The target, a ficolin-1-like protein from Ruditapes philippinarum: MASNGKTELRIDLTAADDTTTFSTFKDFYLGGGPYYNLHIKRGNAQLDSGYYGLSNSNGRPFSTFDVDRDNYSSRNCAVYNHGAWWYNGVGHINLNGDYVKPGSVRHTNRRAGMVYYLFQNNWTSLKVSKMMFRPV

The starting design, a 63-residue minibinder: MEVRVQEAGSVLVLLVDGRPALVAPRLRDDDDDASVRRRVRAGPERDDDELWATLETTIEPPR

In silico complex, binder last:
Amino acid sequence: MASNGKTELRIDLTAADDTTTFSTFKDFYLGGGPYYNLHIKRGNAQLDSGYYGLSNSNGRPFSTFDVDRDNYSSRNCAVYNHGAWWYNGVGHINLNGDYVKPGSVRHTNRRAGMVYYLFQNNWTSLKVSKMMFRPV
Amino acid sequence: MEVRVQEAGSVLVLLVDGRPALVAPRLRDDDDDASVRRRVRAGPERDDDELWATLETTIEPPR
């Protein structure tokens, strides 16, 4: 099948109480390795508003514990958040964070769980996250 | 749609038709509070018959 040269990202989230939500992001693609820069348009307002949403990371490289590629020169945000992500500062999304009991908050660092702050406006660990990709 | 997983340093890259589509770190075993299951699949995820490449992470209670 021929694509339009653009792709769509969808993120589905499930909280500990089985509440779900999703956001779809148009014109999504990753840059090549080793940086895999995030290219994305704003998603729905509920899950991608202002500085808390994924689109705030547009243009950022994917940072990991062993390679600091974020803008935060005094610390590696992947190490600080116990994860790997397109961090822009310490961030409000950490879907590759620590695996703690769903519904709890990681007591050593609230940002370090598998979290998506805007979902329920809290730092509780999710039960399920899905990152879904298709050509559009 | 062809979906492959490729290791590139500390990350796993989900390739769709040869292009990087999603990226994630290798799983870690150092968290005692929960276990994790990660699945990669290609196929329908909704009733519109659209094919998705999906990276799913599920946190389960400790064994």
């Amino acid at each position: 099948m021929a694509s339009n040269g653009k792709t769509e990202l969808r993120i589905d989230l499930t909280a500990a109480d089985d509440t779900t939500t999703f956001s779809t992001f148009k014109d999504f693609y990753l840059g090549g390795g080793p940086y895999y820069n995030l290219h994305i348009k704003r998603g729905n307002a509920q899950l991608d508003s202002g500085y808390y949403g994924l689109s705030n990371s547009n243009g950022r490289p994917f940072s990991t514990f062993d390679v600091d590629r974020d803008n935060y020169s005094s610390r590696n945000c992947a190490v600080y958040n116990h994860g790997a992500w397109w961090y822009n500062g310490v961030g409000h999304i950490n879907l590759n964070g620590d695996y703690v009991k769903p519904g709890s908050v990681r007591h050593t660092n609230r940002r370090a769980g598998m979290v998506y702050y805007l979902f329920q406006n809290n730092w509780t660990s999710l039960k399920v996250s899905k990152m879904m990709f298709r050509p559009v | 749609m062809e979906v492959r997983v490729q290791e590139a340093g500390s990350v796993l890259v989900l390739l769709v038709d040869g292009r990087p589509a999603l990226v994630a770190p290798r799983l870690r075993d150092d968290d005692d509070d929960a276990s994790v299951r990660r699945r990669v699949r290609a196929g329908p995820e909704r009733d519109d018959d659209e094919l998705w490449a999906t990276l799913e992470t599920t946190i389960e209670p400790p064994r």

The site centred on the target strand from Lys127 to Phe133, which paired with the backbone of the binder's fifth strand. The binder's second and third strands covered a hydrophobic surface including target Leu30, Tyr36, Phe62, Trp86 and Phe133, while its fourth strand and the preceding loop met the target loop around Tyr99. All structures were computed, and every verdict reflects a predicted interface score, not an affinity measurement.

## Candidate 1: Asp31→Glu and Arg38→Asp

Asp31→Glu in a binder loop and Arg38→Asp in the fourth strand gave a large predicted loss against the starting design. Both original residues had only grazed the target near Tyr99. The variant could not be placed reliably, so no contacts explained the loss.

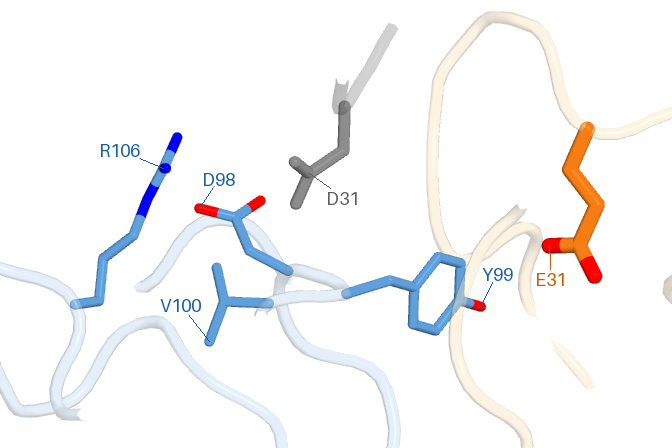
Asp31→Glu overlaid on the earlier pose, with the old side chain gray, the new one orange, and target Asp98, Tyr99, Val100 and Arg106 blue. Dashes in these pictures mark polar contacts in a single prediction; some don't hold up in repeat predictions, and the text doesn't count them.

## Candidate 2: Val23→Ile and Asp32→Gly

With Val23→Ile in the third strand and Asp32→Gly in the following loop, the modelled interface improved, and this became the running best. Like valine, isoleucine lay against target Leu30, Tyr36, Phe62 and Trp86, and its extra carbon may have filled that hydrophobic patch better. Position 32 made no consistent contact, but glycine could have helped by freeing the loop or removing a charge.

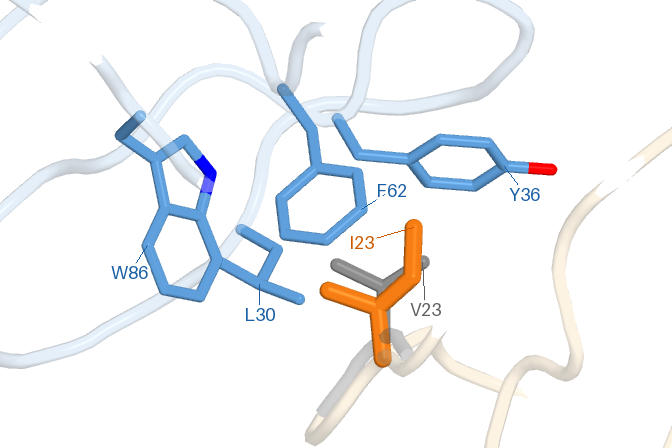
Val23→Ile among target Leu30, Tyr36, Phe62 and Trp86.

## Candidate 3: Ile23→Val and Leu51→Phe

Combining Ile23→Val with the loop replacement Leu51→Phe was expected to hurt. Valine touched the same target residues as isoleucine, and position 51 remained at the fringe of target Phe133 and Arg134. The result fitted a preference for isoleucine, although the bulkier phenylalanine could also have been responsible.

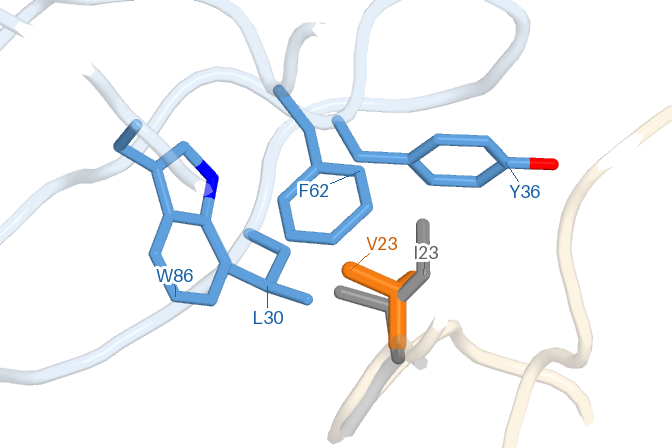
Ile23→Val with target Leu30, Tyr36, Phe62 and Trp86.

## Candidate 4: Val13→Lys and Ala21→Met

Val13→Lys and Ala21→Met, in the second and third strands, were together inferior by the score. Lysine added a hydrogen bond to target Tyr36, and methionine reached beyond target Phe133 to Thr7 and Phe28. However, binder Val11 lost target Phe62 and binder Ile23 lost target Trp86, suggesting that the longer side chains disturbed neighbouring packing.

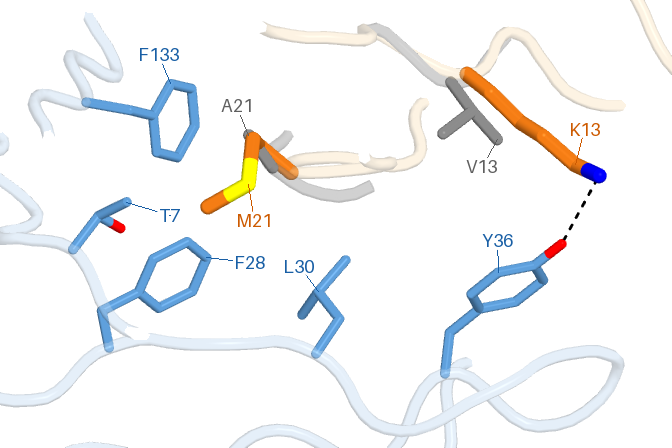
Val13→Lys and Ala21→Met with target Thr7, Phe28, Tyr36 and Phe133.

## Candidate 5: Thr54→Val and Pro62→Ala

Thr54→Val in the fifth strand and Pro62→Ala near the C-terminus left the prediction essentially unchanged and were not kept. Valine, similar in shape to threonine, still rested on target Lys130 and Met132, so the hydroxyl seemed dispensable. Alanine gave up only a marginal contact with target Lys101.

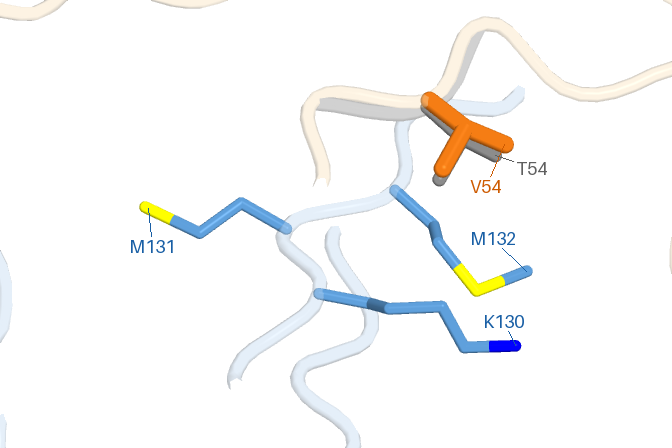
Thr54→Val beside target Lys130, Met131 and Met132.

## Candidate 6: Val16→Ile and Ala53→His

After Val16→Ile in the second strand and Ala53→His in the fifth, the modelled interface deteriorated sharply. Position 16 kept target Phe133 but lost Pro135. Histidine preserved the backbone hydrogen bond to target Phe133 and also leaned against that residue. Two enlarged side chains may have crowded the same aromatic ring.

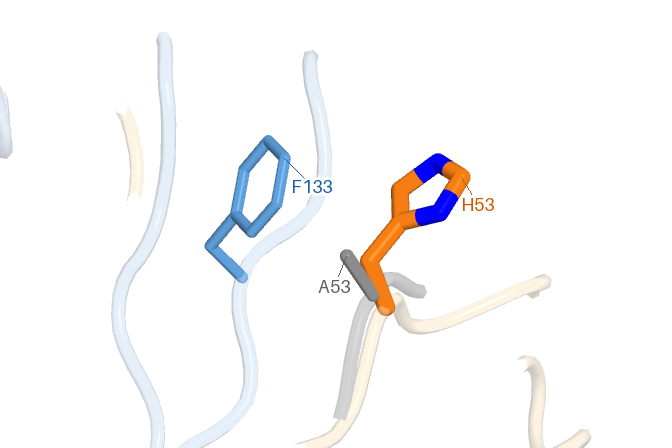
Ala53→His beside target Phe133.

## Candidate 7: Ile23→Val and Glu50→Arg

Ile23→Val with the loop replacement Glu50→Arg scored about level with the running best, which stayed in place. Valine retained the hydrophobic partners of position 23. Arginine traded the salt bridge to target Arg134 for one to Glu8, while staying near Arg134's like charge, and binder Asp47 gained a bridge to target Arg10. Either these bridges offset the smaller valine, or isoleucine mattered little.

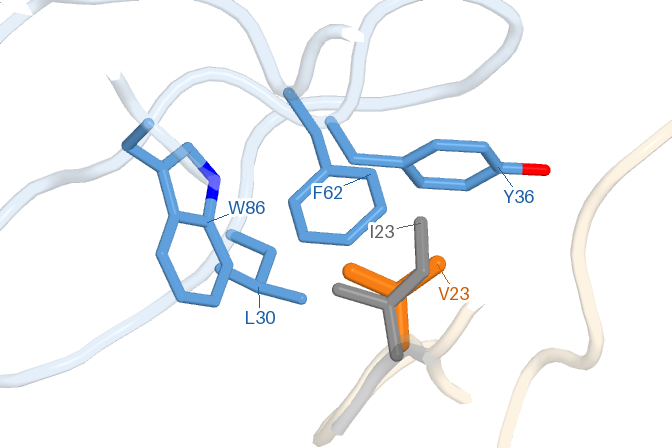
Ile23→Val facing target Leu30, Tyr36, Phe62 and Trp86.

## Candidate 8: Glu50→Ala and Ile59→Val

Glu50→Ala and the fifth-strand replacement Ile59→Val were expected neither to help nor to hurt, and were set aside. Alanine touched target Arg134 without the salt bridge. Valine lost target Met114 but kept Tyr99, Pro102 and the backbone bond to Lys127. Neither lost interaction appeared essential.

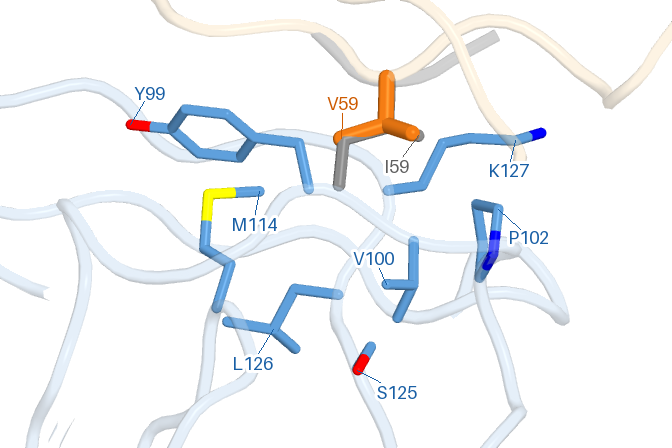
Ile59→Val with target Tyr99, Pro102, Met114 and Lys127.

## Candidate 9: Ala8→Met and Arg28→Thr

Ala8→Met in the first strand and Arg28→Thr in a loop produced a predicted loss. Position 8 still only brushed target Tyr36, and threonine lost arginine's faint contact with target His82. Farther away, binder Thr57 and Thr58 parted from target Tyr99 and Val128, respectively. The local contacts offered little explanation.

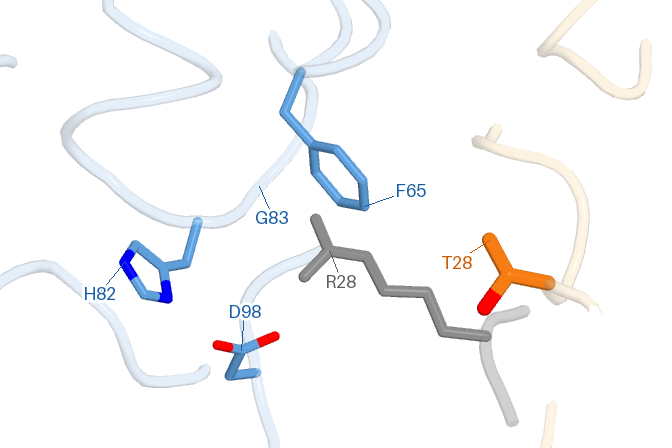
Arg28→Thr with target Phe65, His82, Gly83 and Asp98.

## Candidate 10: Val11→Ile and Leu22→Pro

Val11→Ile in the second strand and Leu22→Pro in the third were expected to reduce affinity. Both gained partners: isoleucine added target Tyr36 and Thr64 to Phe62, and proline added target Phe28 to Met131 and Phe133. Proline lacks a backbone amide hydrogen and may have weakened the binder's sheet, though isoleucine could have shared the blame.

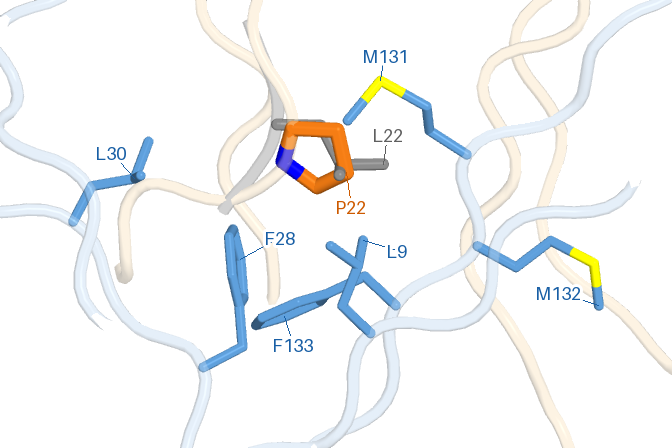
Leu22→Pro with target Phe28, Met131 and Phe133.

## Candidate 11: Ala53→Glu and Glu56→Leu

Two fifth-strand replacements, Ala53→Glu and Glu56→Leu, proved far inferior by the score. Glutamate kept the backbone bond to target Phe133 but brought a charged side chain against that hydrophobic residue. Position 56 left target Val128 and Lys130 and formed a backbone bond with Met131 as the binder shifted, suggesting disturbed strand pairing.

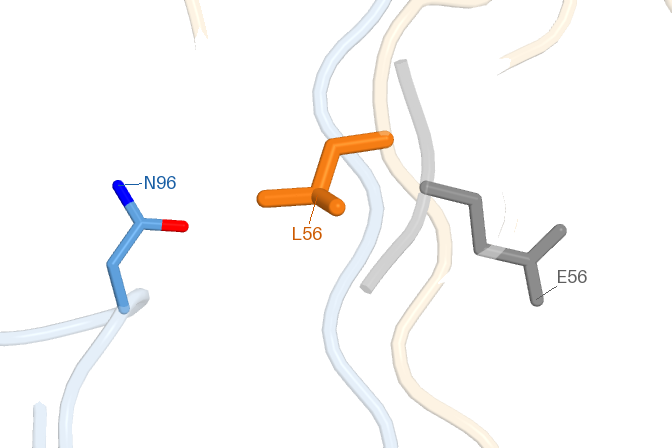
Glu56→Leu and target Asn96, with the old binder overlaid on the new pose.

## Candidate 12: Val16→Phe and Pro61→Ser

Val16→Phe, with Pro61→Ser in the binder's tail, brought a large predicted loss. Phenylalanine kept valine's partners, target Phe133 and Pro135, and position 61 had no lasting contact before or after. The contacts did not explain the drop, but excess bulk at position 16 would also fit candidate 6.

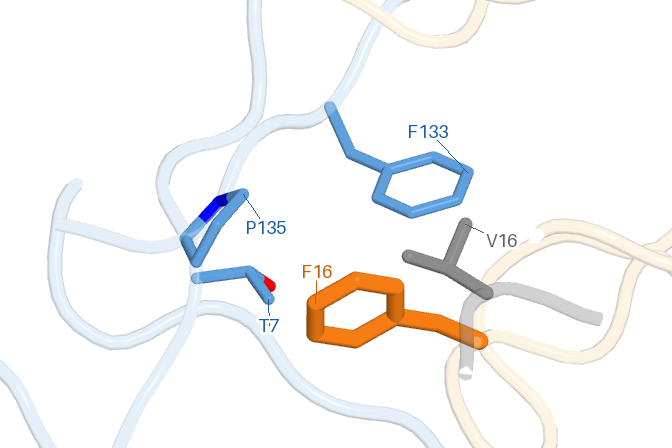
Val16→Phe with target Thr7, Phe133 and Pro135.

## Candidate 13: Asp31→Arg and Glu50→His

The loop replacements Asp31→Arg and Glu50→His were expected to enhance affinity, and both entered the running best. Where aspartate had made no steady contact, arginine formed a salt bridge with target Asp98 and hydrogen bonds to the backbones of His82 and Asn96. It also lay against target Tyr99 and paired with its backbone, while binder Arg28 gained a bridge to target Asp66.

Histidine stayed on target Arg134 without the salt bridge. The new network made Arg31 the likelier contributor, plausibly because a long, positive side chain suited this acidic region, but it was never tested alone.

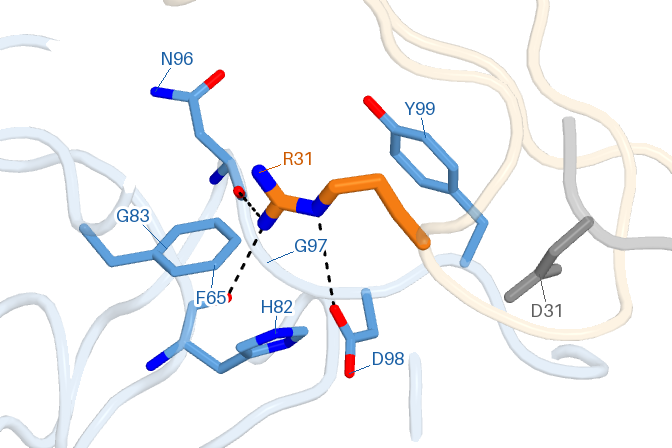
Asp31→Arg with target His82, Asn96, Asp98 and Tyr99, the old binder overlaid on the new pose.

## Candidate 14: Val11→Ile and Pro25→Ala

Against the new running best, Val11→Ile and the third-strand replacement Pro25→Ala were expected to hurt. Isoleucine added target Tyr36, while alanine lost target Ala84 and hydrogen-bonded through its backbone to Asn96. Binder Arg28 and Arg31 both lost their salt bridges, so the rigid proline may have been positioning their loop.

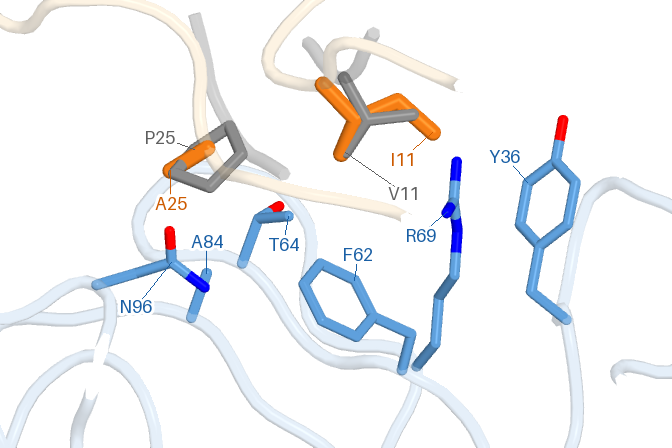
Val11→Ile and Pro25→Ala with target Tyr36, Phe62, Ala84 and Asn96.

## Candidate 15: Pro25→Ala and Asp33→Glu

When Pro25→Ala accompanied the loop replacement Asp33→Glu, the modelled interface deteriorated. The longer glutamate reached target Val100 and the backbone of Lys101, but alanine again lost target Ala84. Binder Arg28 lost its bridge to target Asp66, and binder Arg31 left target Tyr99. This recurring disruption strengthened the inference that Pro25 supported the loop.

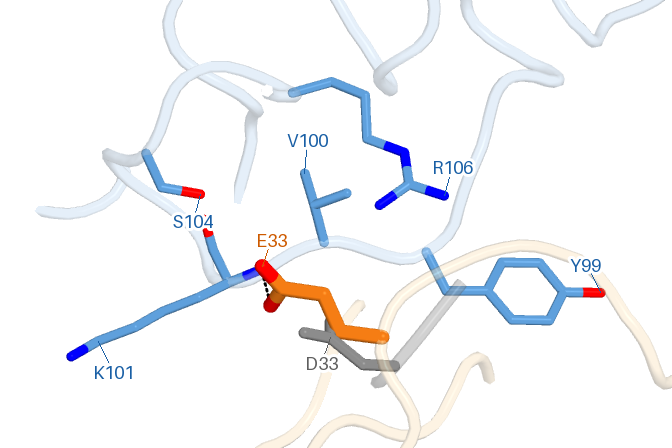
Asp33→Glu with target Tyr99, Val100 and Lys101.

## Candidate 16: Arg31→Met and Val36→Pro

Arg31→Met and the fourth-strand replacement Val36→Pro gave a predicted loss. Uncharged methionine lost arginine's whole network and only skimmed target Asp98. Proline still touched target Tyr99, though binder Ala34 no longer rested against it. The missing polar contacts were a plausible cause, as was proline within a strand.

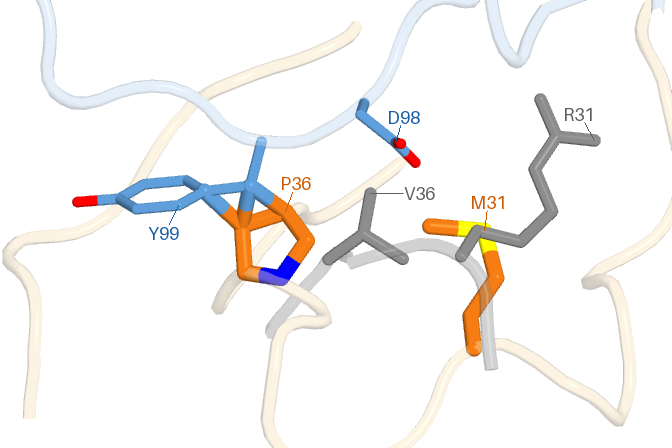
Arg31→Met and Val36→Pro with target Asp98 and Tyr99, the old binder overlaid on the new pose.

## The design and the site

Candidate 13 was the best overall by prediction, carrying Val23→Ile, Asp31→Arg, Asp32→Gly and Glu50→His.

Its sequence: MEVRVQEAGSVLVLLVDGRPALIAPRLRDDRGDASVRRRVRAGPERDDDHLWATLETTIEPPR

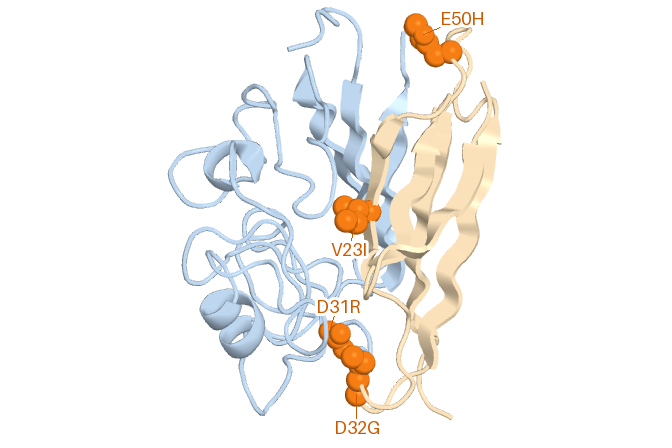
The final complex, with the target pale blue, the binder pale orange, and side chains that differ from the start as orange spheres.

The predictions favored a binder that paired with target Lys127 to Phe133 through the backbones of positions 53, 55, 57 and 59, with binder Trp52 spread over the end of that strand. They favored compact hydrophobic side chains at binder positions 11, 13, 16 and 21, and possibly isoleucine over valine at 23. Near target Asp66 and Asp98, they favored arginines at binder positions 28 and 31, apparently supported by Pro25. Binder position 50 tolerated varied chemistry, and 54 and 59 accepted valine.

The predictions disfavored larger residues at binder positions 16 and 53, long ones at 13 and 21, new prolines within strands, and loss of either loop arginine. Extra contacts often accompanied a predicted loss when established ones disappeared. Because replacements came in pairs, each single-position preference remains an inference.